# Designing a minibinder against an ABM domain-containing protein

Target, an ABM domain-containing protein: MSVVRIVRFKADPADTEEMLVRRAAMVDVVRAKVPGLVEARLSRLEDGTWMDQWHYRTPEDAAAAVADADRHPEVRAAFALVTDPVGEMAEIVDVR

Starting binder: SEEEESEEKSKFALEMAKEISSFFAEKKKKGKSDEDLENFLRNIYKKMKEKGLIEDDYDLAKFIEMIRILVQGKGLSEKDFQLIAKILENLFNQ

The two are predicted to dock like this:
């Protein structure tokens, strides 16, 4: 059963370019450690809030990523530009 | 090296997630007792601690978040999650 971890967060608009650079490094590190990370899709909502969707092949992959992520400086650097993160998990039921 | 140690911890975290997931799947199907659950969690907690994955309150919080993900992924209840979190908090405070 594949799952998506959905994180909504805010960031200073002036930090957008740097945030995307740091996020790219974070995604690379997490995928290297958790090969089950299929896709990390970042969207910006109409009100400027960001929505990040990380698609994992299994709940186990998602759980391992959460348990291990903060050990990596790339992950900490990316979250340093983020405020008010709110996360949830969802089952991926259908993909076309 | 630090890179090799980090990779070993990451692999171990995935191994623990799989072991926990397997236990939760069995609990969902057969309704494991609270004693079985506590004994399982004590064993996992010990392994995580020995690997340096649980050293402080922050590490415990990350482990409990891992548990929340697996509880949801295997269809266990919020009541099950609260019991598991309580057991882990008690183990940490010993």

The structures and binding outcomes here are all computed predictions, with no affinity measurements behind them.

## Binder helices 1 and 3 and the loop before helix 3

Problem: With the starting binder as the baseline, what follows from swapping S21I in helix 1 and M66K in helix 3?

Solution: Predicted binding is greatly reduced, and no reliable pose emerges. In the baseline, S21 hydrogen-bonds to target E60, and M66 rests on target A63 and A67. Isoleucine cannot make that bond, and lysine brings a charge to a nonpolar patch, so either swap could be responsible.

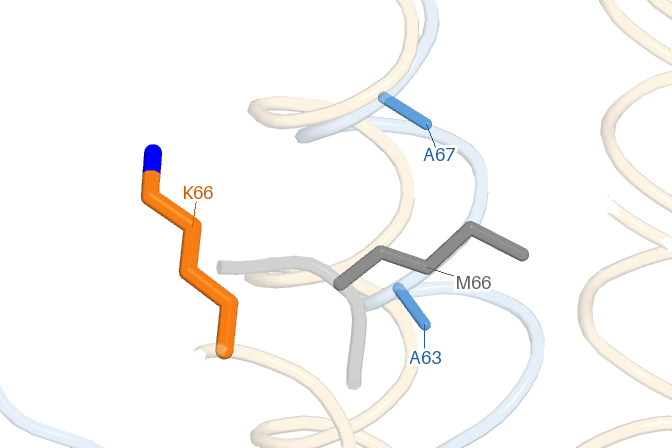
M66K near target A63 and A67, overlaid on the baseline pose, with the old side chain gray, the new one orange and target residues blue. Here and below, any dashes link polar atoms that lie close in one sampled model; the text goes by what most predictions agree on, which may be fewer bonds.

Problem: How does the binder fare with G52K in the loop and D57E in helix 3?

Solution: This candidate ranks better and becomes the baseline. The backbone hydrogen bond from G52 to target R71 disappears, and neither new residue holds a steady target contact. Elsewhere, binder A13 settles on target A64 and binder L14 reaches target E60, while binder K74 loses its salt bridge to E60. These changes do not clearly explain the gain.

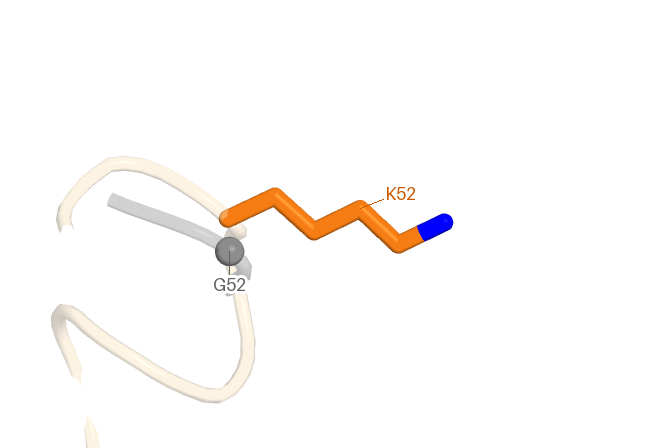
G52K, with no target residue close enough to be drawn.

Problem: What about two conservative swaps, K9R in helix 1 and I69V in helix 3?

Solution: The pair is predicted to impair binding severely, leaving no trustworthy pose. K9 lies near the like charge of target R71, and arginine keeps that charge. I69 fits against target A63, V66 and M89, a nonpolar surface that the shorter valine may fill less well.

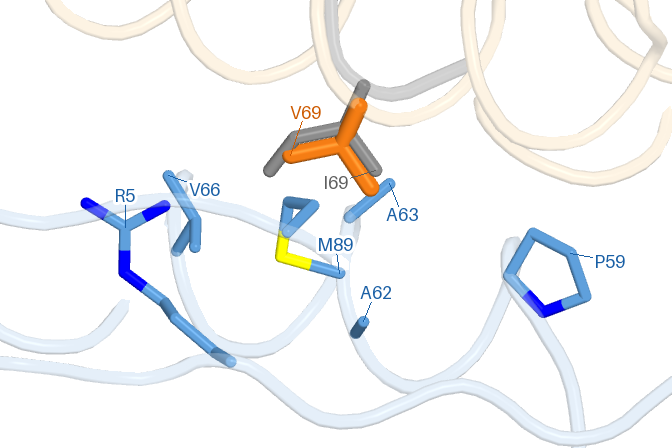
I69V beside target R5, P59, A62, A63, V66 and M89.

Problem: What happens when S10D and L14M in helix 1 accompany M66I?

Solution: The candidate ranks worse, and its pose shifts. S10 touches target K33 and hydrogen-bonds to target D68, whereas D10 forms a salt bridge with target R71 but sits near the negative D68. Position 14 moves from target E60 and A64 to A63, and position 66 trades target A63 for V66 while keeping A67.

Binder S6 and K62 gain hydrogen bonds, but binder A13 and A17 lose their packing and S21 loses its bond to target E60. A new salt bridge is no guarantee of a better interface.

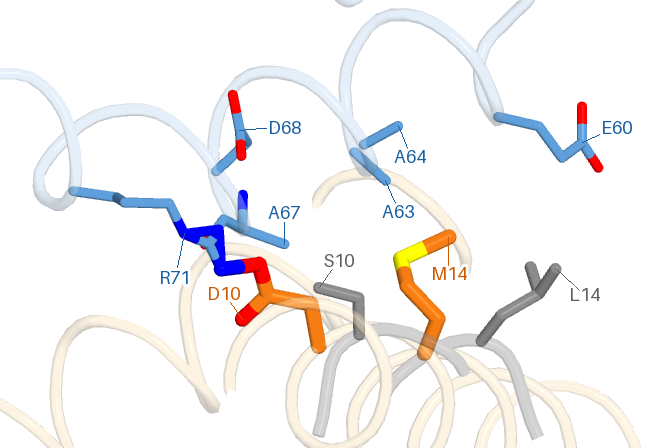
S10D and L14M near target E60, A63, A64, A67, D68 and R71, with the earlier binder laid onto the candidate's pose.

## The helix 3 face and its neighbors

Problem: Where do E65D and L70S, both in helix 3, leave the design?

Solution: It is far inferior by the score and has no dependable pose. E65 makes a salt bridge with target R5 and leans on target V66, which the shorter aspartate may struggle to reach. L70 covers target P59, E60 and A63, and serine offers little nonpolar surface in its place.

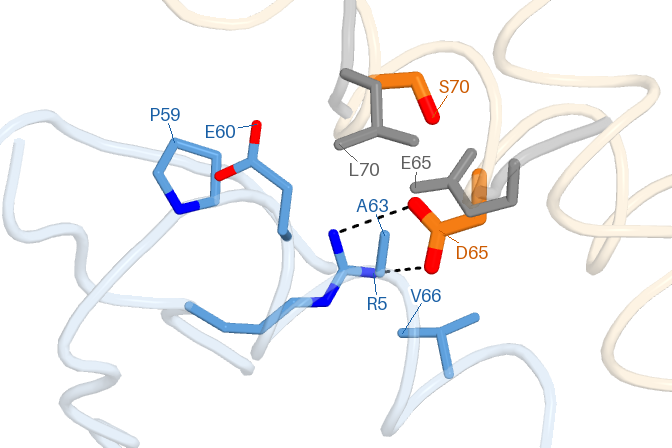
E65D and L70S with target R5, P59, E60, A63 and V66.

Problem: Suppose the swaps are K9F and L70N. How does the prediction move?

Solution: Predicted binding falls sharply, and the binder cannot be placed with confidence. Phenylalanine removes the positive charge near target R71, which might seem helpful, but it also adds bulk. Asparagine is close to leucine in size, yet its polar amide is probably a poor partner for target P59 and A63.

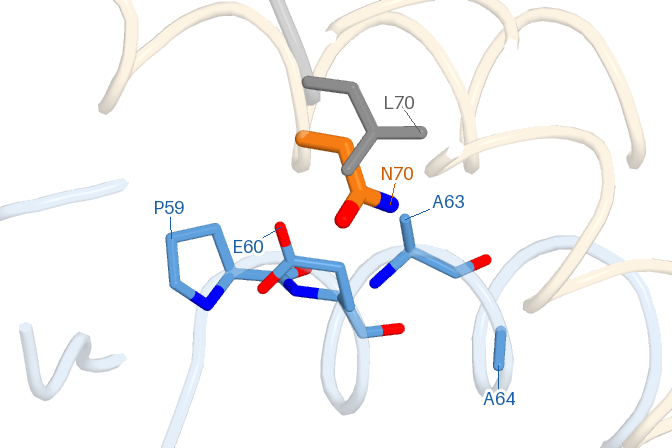
L70N overlaid on the baseline pose, near target P59, E60, A63 and A64.

Problem: And if L70Q is paired with L53H in the loop?

Solution: This candidate ranks far worse, with no credible pose. Binder L53 lies against target R71, and L70 against target P59, E60 and A63. Both swaps replace a leucine with something more polar, so both may give up nonpolar packing.

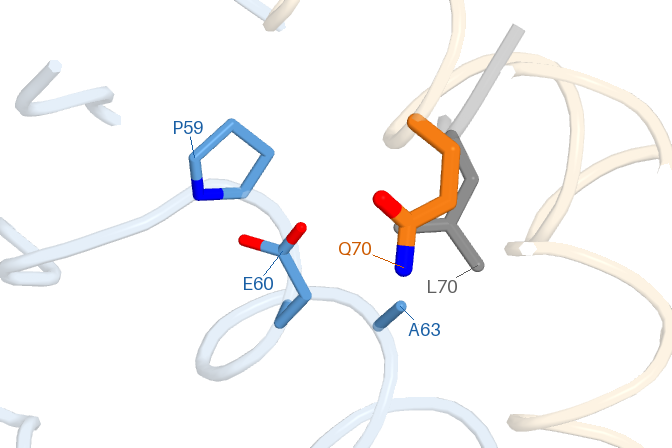
L70Q next to target P59, E60 and A63.

Problem: What is the effect of L14H in helix 1 together with K62G in helix 3?

Solution: Together they are predicted to impair binding heavily, and the pose becomes uncertain. Histidine is more polar than the leucine resting on target E60 and A64. Glycine cannot keep the salt bridge from K62 to target D70, and it also tends to destabilize helices.

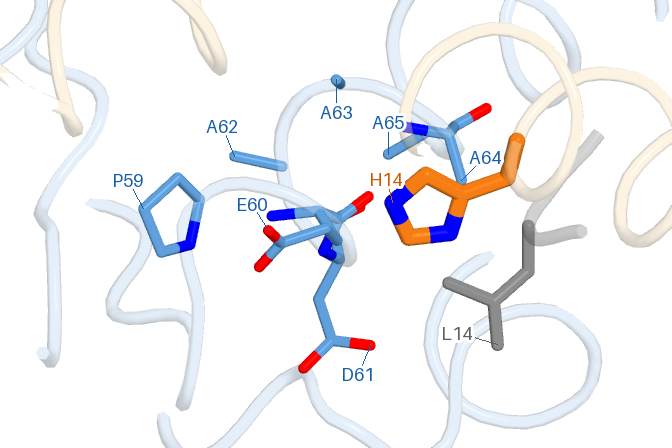
L14H overlaid on the baseline pose, alongside target residues P59 through A65.

Problem: How do E7K and A17T, both in helix 1, compare with the baseline?

Solution: They rank much worse and yield no reliable complex. E7 only grazes target K33, but reversing its charge could introduce repulsion. A17 packs against target E60, where the branched threonine may crowd the fit or strain the helix.

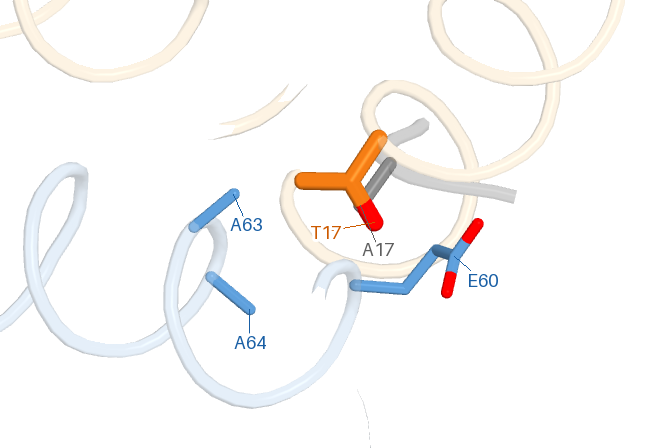
A17T near target E60, A63 and A64.

Problem: What comes of K62E and L70I along helix 3?

Solution: Predicted binding is strongly reduced, with no convincing pose. Glutamate would face the like charge of target D70, replacing a salt bridge with repulsion. Isoleucine stays nonpolar but branches closer to the backbone than leucine, so it may fit target P59, E60 and A63 differently. With the charge reversal alongside it, this candidate cannot show whether leucine's exact shape matters.

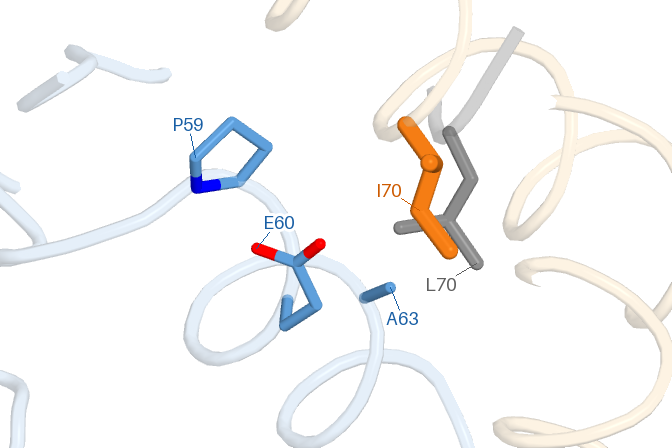
L70I against target P59, E60 and A63.

Problem: Now take S6Y in helix 1 and I69E in helix 3. What is the outcome?

Solution: The candidate is much inferior by the score, and its placement is unresolved. S6 only brushes target K33 and H72, while I69 sits on target A63, V66 and M89. Putting a carboxylate on that nonpolar surface is the likelier source of trouble.

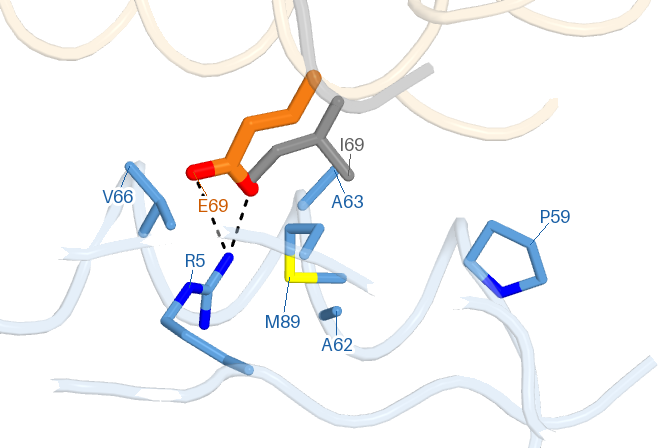
I69E among target R5, P59, A62, A63, V66 and M89.

## Along helix 1

Problem: How does the baseline respond to L14F and S21E?

Solution: Predicted binding drops steeply, and no pose can be trusted. Phenylalanine places a rigid ring where leucine meets target E60 and A64. Glutamate replaces the serine that hydrogen-bonds to E60, bringing two negative charges together. That repulsion could account for the result, so the ring cannot be judged alone.

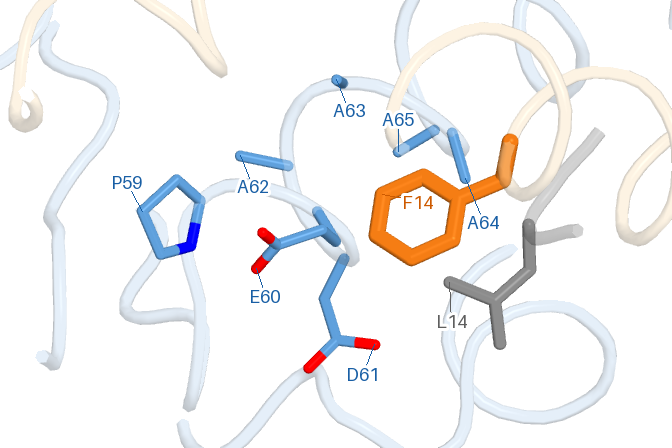
L14F overlaid on the baseline pose, beside target residues P59 through A65.

Problem: What do the neighboring swaps S6Y and E7W do?

Solution: They rank worse, although the binder keeps a pose. S6 and E7 make only glancing contact, whereas Y6 packs on target H72 and W7 on target K33. The added packing does not explain the decline, though losing a negative charge near K33 may contribute. Since S6Y is compatible with a pose here, I69E looks more responsible for the earlier collapse.

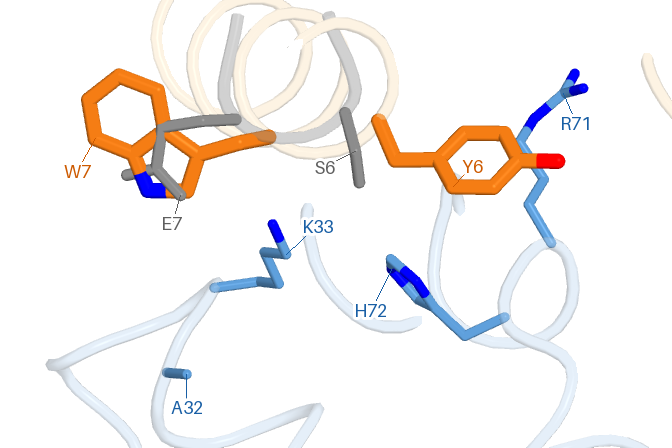
S6Y and E7W with target A32, K33, R71 and H72.

Problem: What results from L14Y combined with Y45F in helix 2?

Solution: The pair is predicted to improve binding greatly, and this candidate becomes the baseline. The pose shifts, with Y14 lying on target A63 and A64 where leucine touched E60 and A64. Binder S10 and K62 now hydrogen-bond to the backbone of target A67, and binder E7 packs on target R71. In exchange, S10 leaves target K33 and D68, and binder A13 leaves target A64.

Small alanines plausibly leave room for a flat ring to lie against the target helix. Position 45 has no steady target contact before or after, but it may affect the binder's fold, so the credit belongs to the pair.

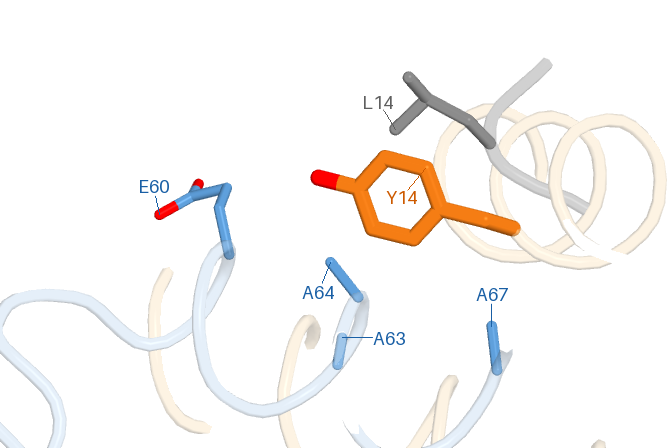
L14Y near target E60, A63, A64 and A67, with the earlier binder laid onto the candidate's pose.

## Helix 3 against the target's helix and strands

Problem: How do R68L and G73Y in helix 3 affect the ranking?

Solution: The candidate ranks far worse. R68 skims target E88 and M89, while L68 has no steady contact. Glycine at 73 scarcely meets target M1 and P59, whereas tyrosine packs on target M1 and E91 and hydrogen-bonds to the E91 backbone. Binder I69 also gains packing on target V66. These added contacts leave the decline unexplained, although removing a positive charge near target E88 may matter.

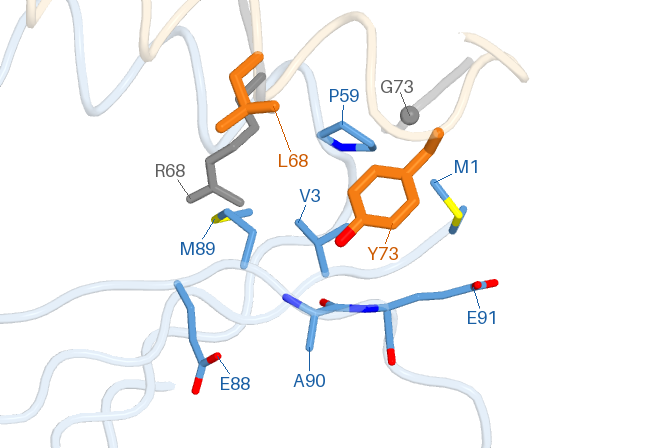
G73Y and R68L with target M1, V3, P59, E88, M89, A90 and E91.

Problem: What happens with Y14F and K62Y?

Solution: Predicted binding is reduced drastically, and no clear pose remains. Phenylalanine keeps the ring that covers target A63 and A64 but lacks the hydroxyl. K62 packs along target V66, A67 and D70, bonds to the A67 backbone and forms a salt bridge with D70. Tyrosine lacks both its charge and its flexibility, so the loss need not mean that the hydroxyl at 14 is essential.

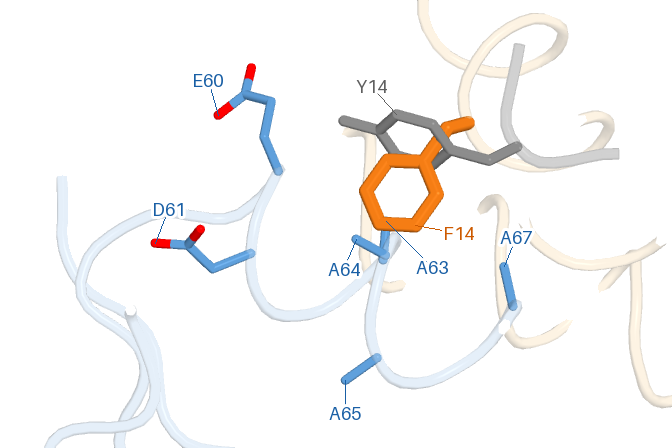
Y14F overlaid on the baseline pose, near target E60, D61, A63, A64, A65 and A67.

Problem: What follows from I64L and Q72M in helix 3, with L91F in helix 4?

Solution: This candidate is superior by the score and becomes the baseline. Q72 only brushes target M1, M89 and A90, while M72 packs on target V3 and M89. A flexible nonpolar side chain plausibly suits these hydrophobic strand residues. Positions 64 and 91 make no steady target contact before or after, but indirect contributions from them cannot be excluded.

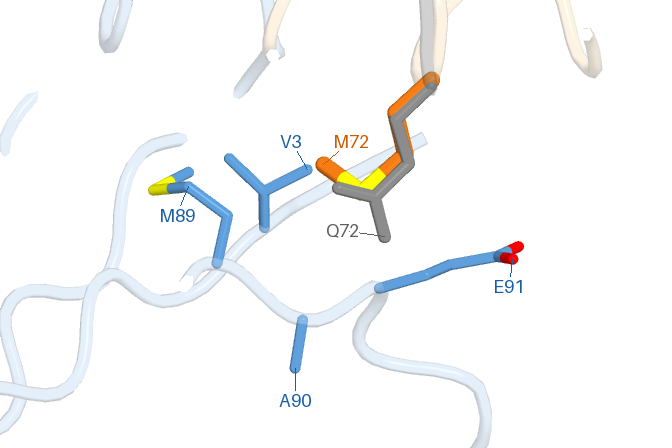
Q72M beside target V3, M89, A90 and E91.

## The whole interface

The best design carries G52K, D57E, L14Y, Y45F, I64L, Q72M and L91F. It ranks far better than the start, and its interface is predicted with confidence.

Final binder: SEEEESEEKSKFAYEMAKEISSFFAEKKKKGKSDEDLENFLRNIFKKMKEKKLIEDEYDLAKFLEMIRILVMGKGLSEKDFQLIAKILENFFNQ

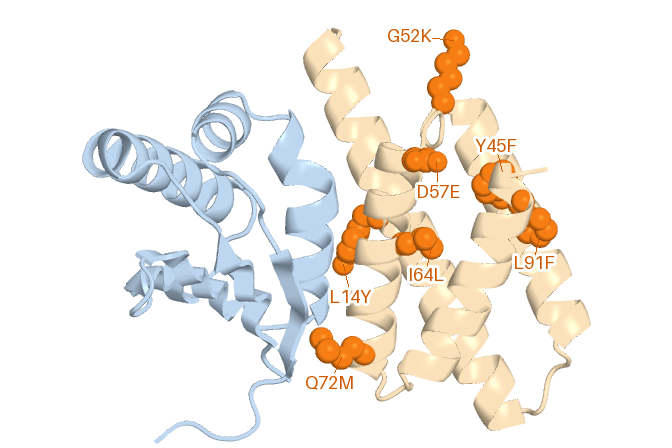
The final complex, with the target pale blue, the binder pale orange and side chains that differ from the start as orange spheres.

Because every candidate combines swaps, preferences at single positions remain inferences. The predictions favor a nonpolar center built from binder helix 3: M66 on target V66 and A67, I69 on target P59, A62, A63 and M89, and L70 on target E60 and A63. Binder M72 extends this surface to target V3 and M89, while Y14 from helix 1 covers target A63 and A64 with its ring.

Around that center, they favor matched polar partners. Binder K62 supplies a long, positive side chain for target D70 and the A67 backbone. Binder Y58 hydrogen-bonds to target D70, and the small S10 to the A67 backbone. Binder E7 offers a negative charge to target K33 and packs on R71, while binder E65 rests on target V66.

The predictions argue against charged or polar swaps at binder positions 66, 69 and 70, against replacing K62, and against like charges facing target K33, E60, D68 or D70. They also discourage adding bulky rings at the rim, at positions 6, 7 and 73, merely to gain contacts.